Designing a minibinder against a DUF192 domain-containing protein

The target is a DUF192 domain-containing protein from Candidatus Colwellbacteria.

Target sequence: MKEIELYLKNRRLTVELADTLPRKAKGLMFRKKLESGKGMLFVFKKNQSIPIWMFGMRIPIDIIWINSAKEVVHIERDVEPCTSMHCPIMKSQTPSQYVLEVNAGLSNELGLTINELVSFNLI

Starting binder sequence: NMTEQDRKDYDELKELMDQLFTNEPFSLETAKRAVKKGREAIESGDFSPETRRQLEKALSDVEKNSGNDELFVIYTGWLVAKVIKALAQ

Co-folded model of the target and the binder:
């Protein structure tokens, strides 16, 4: 699995890239844990309304939508895994090109807010 | 309790869902087959009105995004997962 370094405010993360169709469809489903300092960055081809849901998830997470300029445009904090048919789809009203998923609580710990820059290179 | 048709649909959709989530190169043809099978299972299944409404909305989301491969695949996986869940209830 390809990984890159990403900075969320002053916190360095090592994130897996979901840059293929299967990886984007699966995401973090079925993972029993996400190690501290780890996450997943979903990489889409264009700025668009990216839907995210919590089906198959086993851990709570923070979900961070990031636009093509690498700015945070929407945050869902402490999102619980789905149970049963009630698995709502979450979207940013503002277009995004990336979605970052990390352990629940990290965004609050860092005081992450809308319009903050996220630093990473996809080379 | 599932009917025989519901059991067949459940098994086929589970296989298609596994194919959609593999790390192997993905075929849009697999996603198209999954949508077709999902639609057929929705039509033949016996669901509560609320469950049918949720399934029809999931199918609609797939169809609305058929021109965007990234979103089509995502919504297709979600459709299949919902149909599987509904058949198991």
């Amino acid at each position: 699995m390809k990984e890159i370094e990403l900075y969320l405010k002053n916190r360095r993360l090592t994130v897996e890239l979901a840059d293929t169709l299967p990886r984007k469809a699966k995401g973090l489903m079925f993972r029993k844990k996400l190690e501290s300092g780890k996450g997943m960055l979903f990489v889409f081809k264009k700025n668009q309304s990216i839907p995210i849901w919590m089906f198959g998830m086993r851990i709570p997470i923070d979900i961070i939508w990031i636009n093509s300029a690498k700015e945070v445009v929407h945050i869902e904090r402490d999102v619980e895994p789905c149970t049963s048919m009630h698995c709502p789809i979450m979207k940013s009203q503002t277009p995004s090109q990336y979605v970052l998923e990390v352990n629940a609580g990290l965004s609050n710990e860092l005081g992450l807010t809308i319009n903050e820059l996220v630093s990473f290179n996809l080379i | 309790n599932m009917t025989e048709q519901d059991r067949k649909d459940y098994d086929e959709l589970k296989e298609l869902m596994d194919q959609l989530f593999t790390n192997e190169p993905f075929s849009l043809e697999t996603a198209k087959r999954a949508v077709k099978k999902g639609r057929e299972a929705i039509e033949s299944g016996d669901f509560s009105p609320e469950t049918r409404r949720q399934l029809e909305k999931a199918l609609s989301d797939v169809e609305k995004n058929s021109g965007n491969d990234e979103l089509f695949v995502i919504y297709t996986g979600w459709l299949v997962a919902k149909v599987i869940k509904a058949l198991a209830q």

Every structure and binding outcome described here comes from computation, not from measurement.

1. Changing Q to H at position 89 of the starting binder, the first parent, leaves predicted binding about the same. The glutamine, at the end of the chain, only grazes target M85, and the histidine finds no lasting partner. The parent is kept.

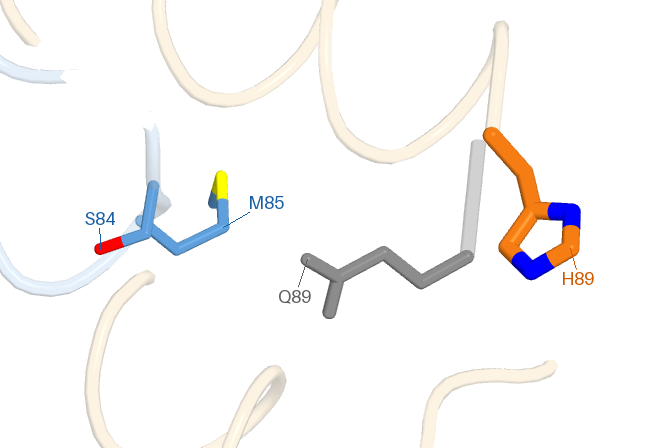
Q to H at position 89 beside target S84 and M85, with the old side chain gray, the new one orange and target residues blue. Throughout, dashed lines are the polar contacts of just the one model drawn; the discussion ignores those that don't recur across predictions.

2. L to F at position 20, in helix 1, is computed to be neutral. The leucine brushes target P22, whereas the phenylalanine has no stable contact. Elsewhere, binder M17 meets target F55 and binder L28 and D69 meet target L21, while binder W78 leaves target P51 and I52. These gains and losses may cancel, and L20 stays.

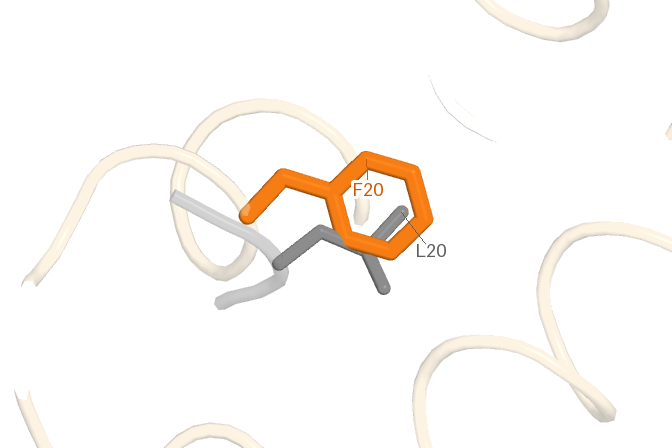
L to F at position 20, with no target residue near enough to draw.

3. With E to R at position 70, predicted binding is much weaker. In the parent, this helix 4 glutamate lies against target L21, K24, F44 and K45, forms a salt bridge with K24, and hydrogen bonds to Q48 and the K45 backbone. The variant cannot be placed reliably on the target and is dropped. A positive side chain probably suits this lysine-flanked site poorly.

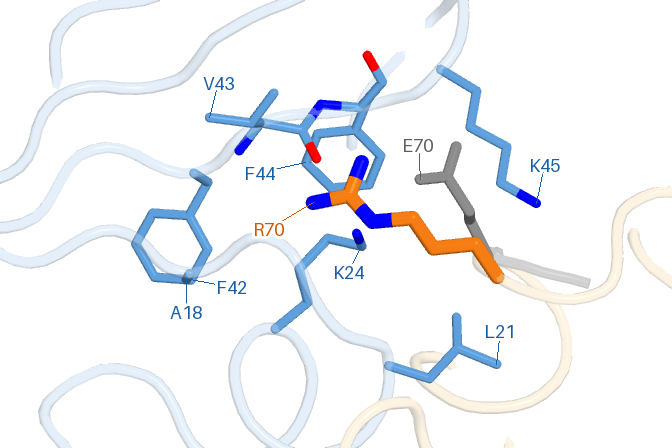
E to R at position 70, overlaid on the parent's pose, near target L21, K24, F44 and K45.

4. E to L at position 70 is computed to be strongly unfavorable, so E70 stays. No dependable binding arrangement emerges. Leucine could in principle pack against target L21 and F44, but it can neither pair with the charge of K24 nor accept side-chain hydrogen bonds. This suggests that the site needs more than an absence of repulsion.

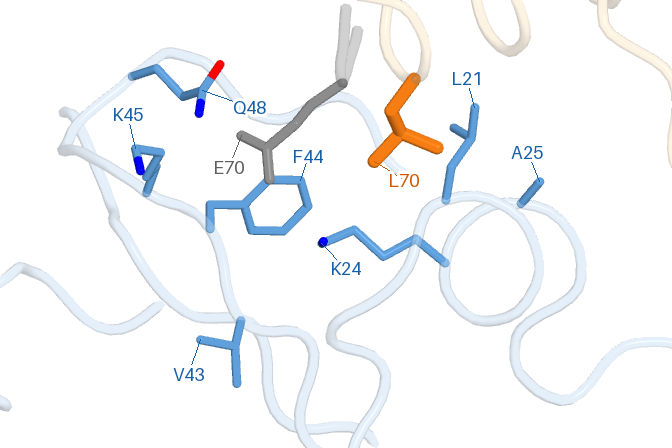
E to L at position 70 among target L21, K24, F44, K45 and Q48.

5. The modelled interaction is essentially unchanged by L to Y at position 20. Where leucine skims target P22, tyrosine rests on target A25, and binder K85 gains a hydrogen bond to the backbone of target T83. The added contacts bring no clear benefit, and the change is not kept.

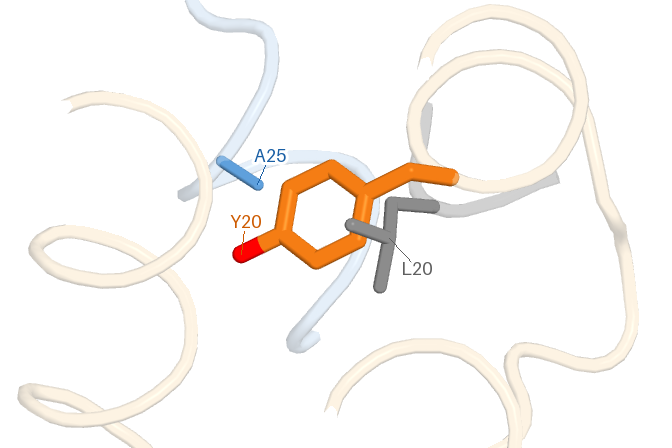
L to Y at position 20 next to target A25.

6. I to D at position 74 makes the modelled interaction much weaker and is discarded. The parent's isoleucine, in helix 4, sits against target F44, while the variant has no trustworthy placement. The likely cost is stripping water from a charged group to press it against an aromatic surface.

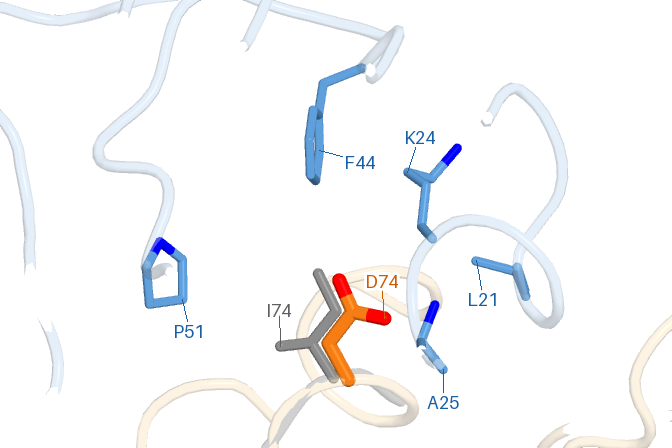
I to D at position 74, overlaid on the parent's pose, near target K24, A25, F44 and P51.

7. Combining F to W at position 21 with L to Y at position 71 gives weaker predicted binding. In helix 1, the tryptophan keeps target K26 and M29 but trades A25 for F30. In helix 4, the tyrosine keeps target P51, adds F44 and Q48, and hydrogen bonds to the S49 backbone. These contacts do not explain the loss, and neither change can be blamed alone. Both are dropped.

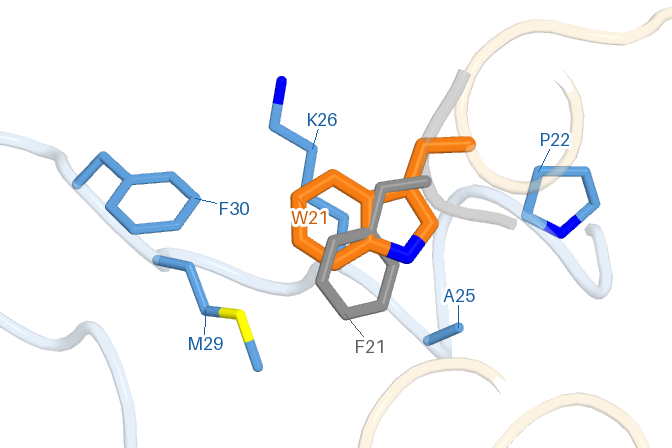
F to W at position 21 with target A25, K26, M29 and F30.

8. Predicted binding is far weaker after E to M at position 70, and the parent stands. The variant's position on the target is uncertain. Methionine is flexible and close to glutamate in size, so filling the space beside target K24 and Q48 appears to be no substitute for the carboxylate.

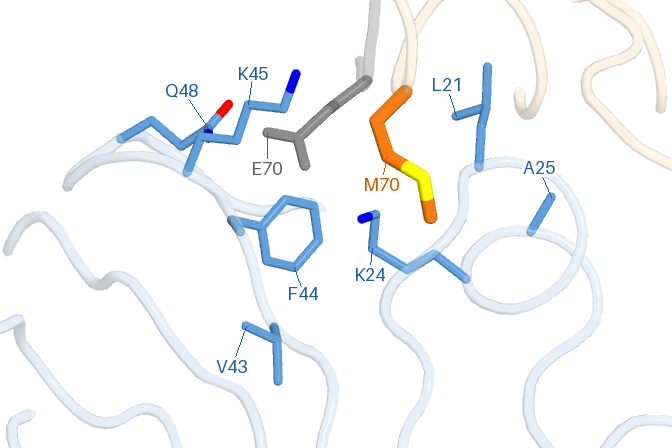
E to M at position 70 amid target K24, F44, K45 and Q48.

9. W to L at position 78, in helix 4, is computed to be favorable. The tryptophan touches target P51, I52, W53 and I89; the leucine keeps W53 and reaches F55. Binder I74 and Y75 now also meet target W53, and binder Q54 meets target H86. The smaller side chain may let the helix settle more closely around W53. This variant becomes the parent.

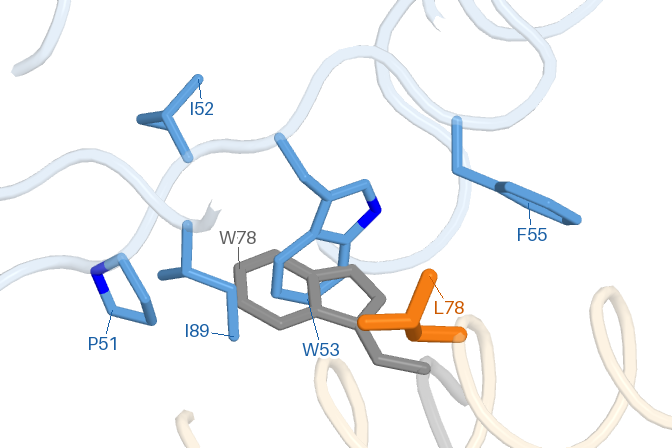
W to L at position 78 with target P51, I52, W53, F55 and I89.

10. L to F at position 28, in helix 2, makes little difference to predicted binding. The ring rests on target L21, which the leucine hardly reaches. That target residue already has other partners in the binder, so further coverage may add little. L28 is retained.

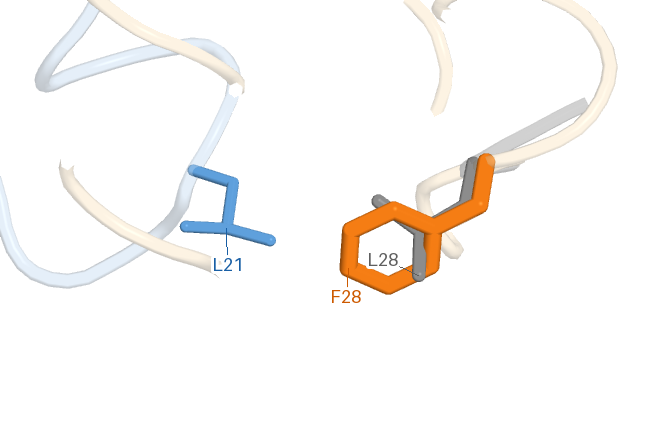
L to F at position 28 beside target L21.

11. With E to D at position 50, in helix 3, the modelled interaction holds about level. The glutamate has no persistent contact, whereas the aspartate touches target H86 and hydrogen bonds to it. Such a bond may merely replace one to water. The change is not carried forward.

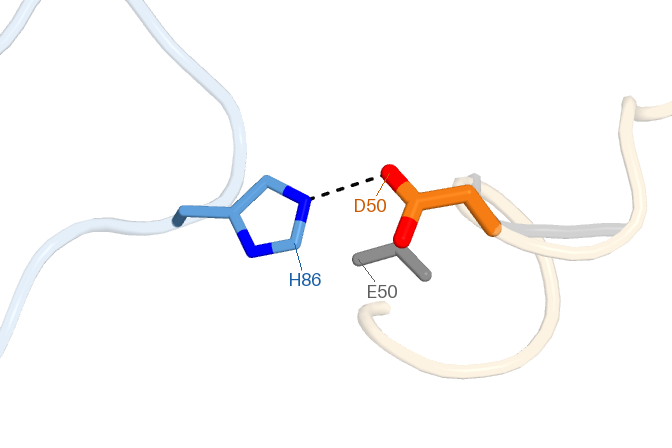
E to D at position 50 beside target H86.

12. F to L at position 21 together with E to V at position 70 is computed to be highly unfavorable, and both are set aside. No reliable pose remains to compare with the parent's. Removing the salt bridge to target K24 would fit the earlier results at position 70, although losing the binder's aromatic ring from target A25, K26 and M29 may also contribute.

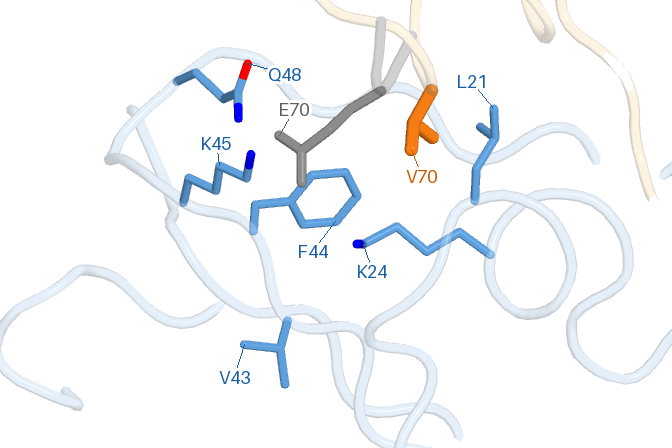
E to V at position 70 near target L21, K24, F44, K45 and Q48.

13. When Q to M at position 54 accompanies I to N at position 74, predicted binding is much weaker. In helix 3, the methionine still lies against target M85 and H86 but lacks the glutamine's hydrogen bond to H86. The asparagine only skims target K24, F44 and W53, where isoleucine packs. A polar residue may fit poorly there, as aspartate suggested, but the two effects are not separated. The parent is kept.

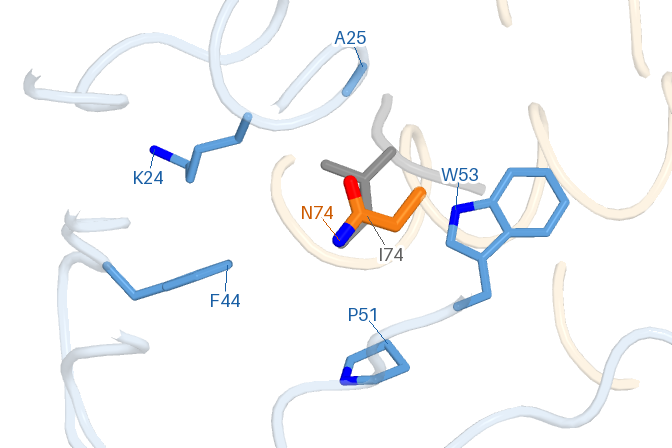
I to N at position 74 with target K24, A25, F44, P51 and W53.

14. When Q to N at position 54 accompanies I to P at position 74, the modelled interaction gets stronger. The asparagine gives up target H86, stays against M85 and hydrogen bonds to the M85 backbone. The proline keeps target K24 and W53 and exchanges F44 for A25, while binder D69 gains target L21. Proline often disrupts helices, but its compact nonpolar ring may suit this surface. Neither change can be credited alone, and both join L78 in the new parent.

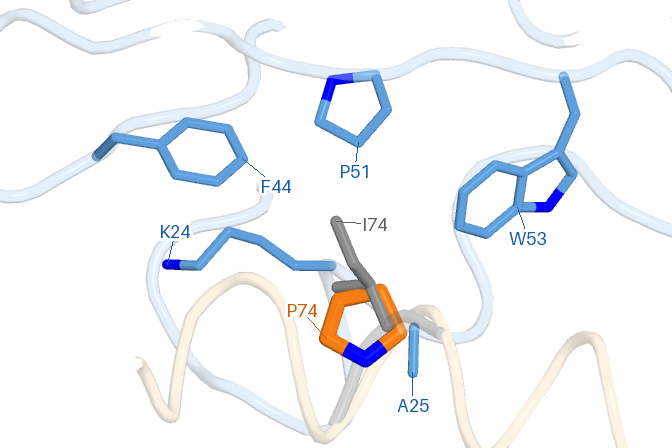
I to P at position 74 with target K24, A25, F44, P51 and W53.

15. D to P at position 69 is computed to be very unfavorable and is not kept. At the start of helix 4, the aspartate leans on target L21, which the proline scarcely reaches. The binder also moves: its F21 leaves target A25 and K26 for W53 and F55, its M17 meets target F55, and its F26 loses target P22. Altered geometry at the helix start may be responsible.

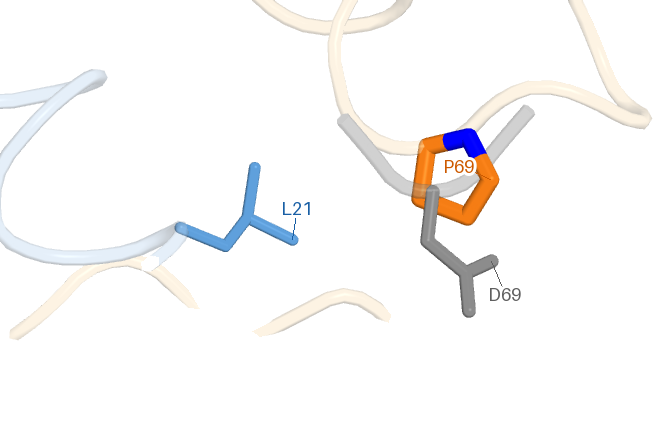
D to P at position 69 beside target L21.

16. Pairing S to T at position 27 with S to A at position 60 makes predicted binding far weaker. Neither serine has a regular target contact, nor does the new alanine in helix 3. The loop threonine takes up target L21 and P22, while neighboring binder F26 loses them. Threonine may be a poor replacement for that ring, although an indirect effect of A60 cannot be excluded. Both serines stay.

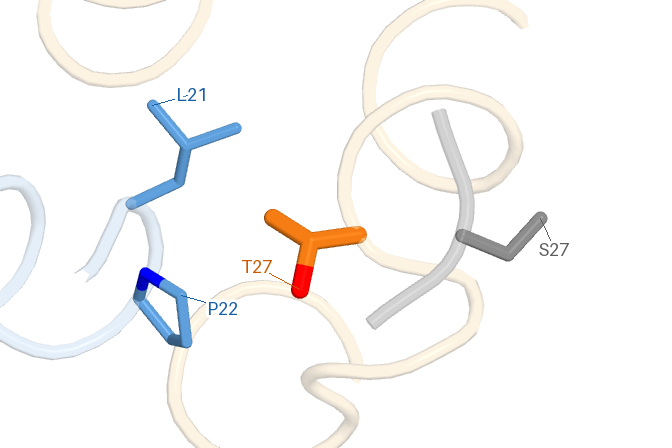
S to T at position 27 with target L21 and P22.

17. E to Q at position 70 plus K to D at position 85 leaves the modelled interaction much weaker. The glutamine touches target K24 and F44 and hydrogen bonds to K24, but the salt bridge and the bonds to Q48 and the K45 backbone disappear. Further along helix 4, the aspartate hydrogen bonds to target H86, replacing the lysine's packing on F55 and M85. The binder shifts much as in variant 15. Either change could be responsible, and neither is kept.

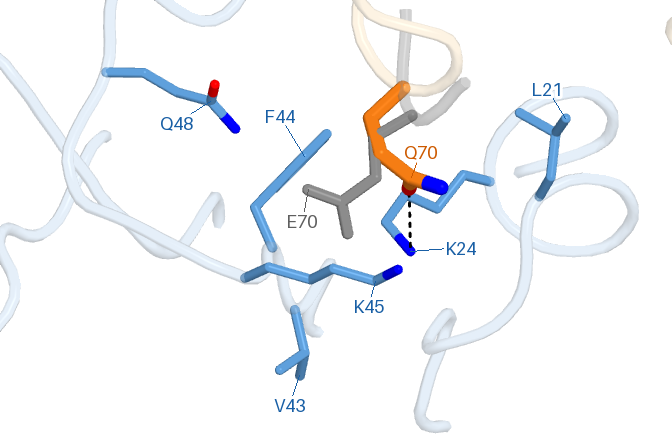
E to Q at position 70 near target K24, F44, K45 and Q48.

18. After A to S at position 81, in helix 4, predicted binding is much weaker, so A81 stays. The alanine sits on target F55, whereas the serine only brushes W53. The binder repositions: its F21 moves from target A25 and K26 to W53 and F55, and its N54 loses the bond to the target M85 backbone. Even a small hydroxyl seems costly against this aromatic patch.

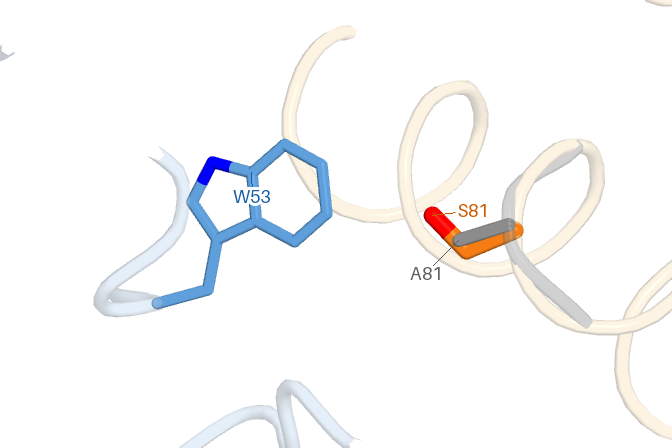
A to S at position 81 near target W53, with the parent overlaid on the variant's pose.

The best design overall is variant 14, which carries Q to N at position 54, I to P at position 74 and W to L at position 78. Its predicted binding is much stronger than that of the starting binder, and its interface is modelled with confidence.

Final binder sequence: NMTEQDRKDYDELKELMDQLFTNEPFSLETAKRAVKKGREAIESGDFSPETRRNLEKALSDVEKNSGNDELFVPYTGLLVAKVIKALAQ

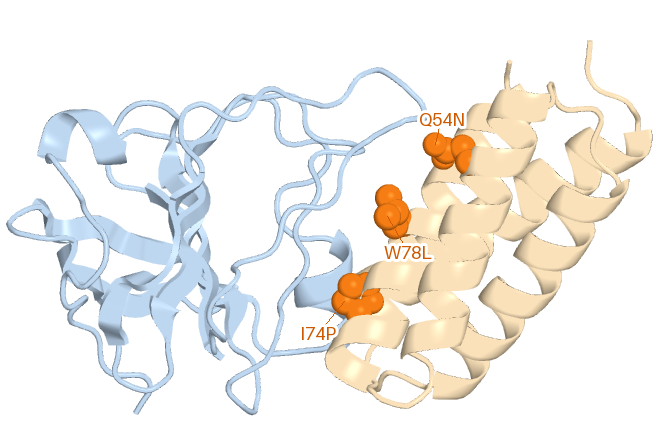
The final complex, with the target pale blue, the binder pale orange and side chains that differ from the start shown as orange spheres.

Against this target, the predictions favor an interface carried mainly by helix 4. The clearest preference is for glutamate at binder position 70, pairing with target K24 and hydrogen bonding to Q48 and the K45 backbone. Facing target W53 and F55, they favor small or medium nonpolar side chains: leucine over tryptophan at 78, alanine at 81 and proline at 74. The proline is tested only alongside N54, which hydrogen bonds to the target M85 backbone. Binder L71, V73, Y75, K82 and K85 complete this face, though none is changed on its own.

Outside helix 4, the favored pose keeps the aromatic binder F21 on target A25, K26 and M29, and binder F26 on target L21 and P22. Extra contacts from binder positions 20, 28 and 50 bring no clear predicted gain. The predictions argue against replacing E70 with neutral or positive residues, placing polar groups at 74 or 81, introducing proline at 69, enlarging 21 and 71 together, and making changes that displace F21 or F26.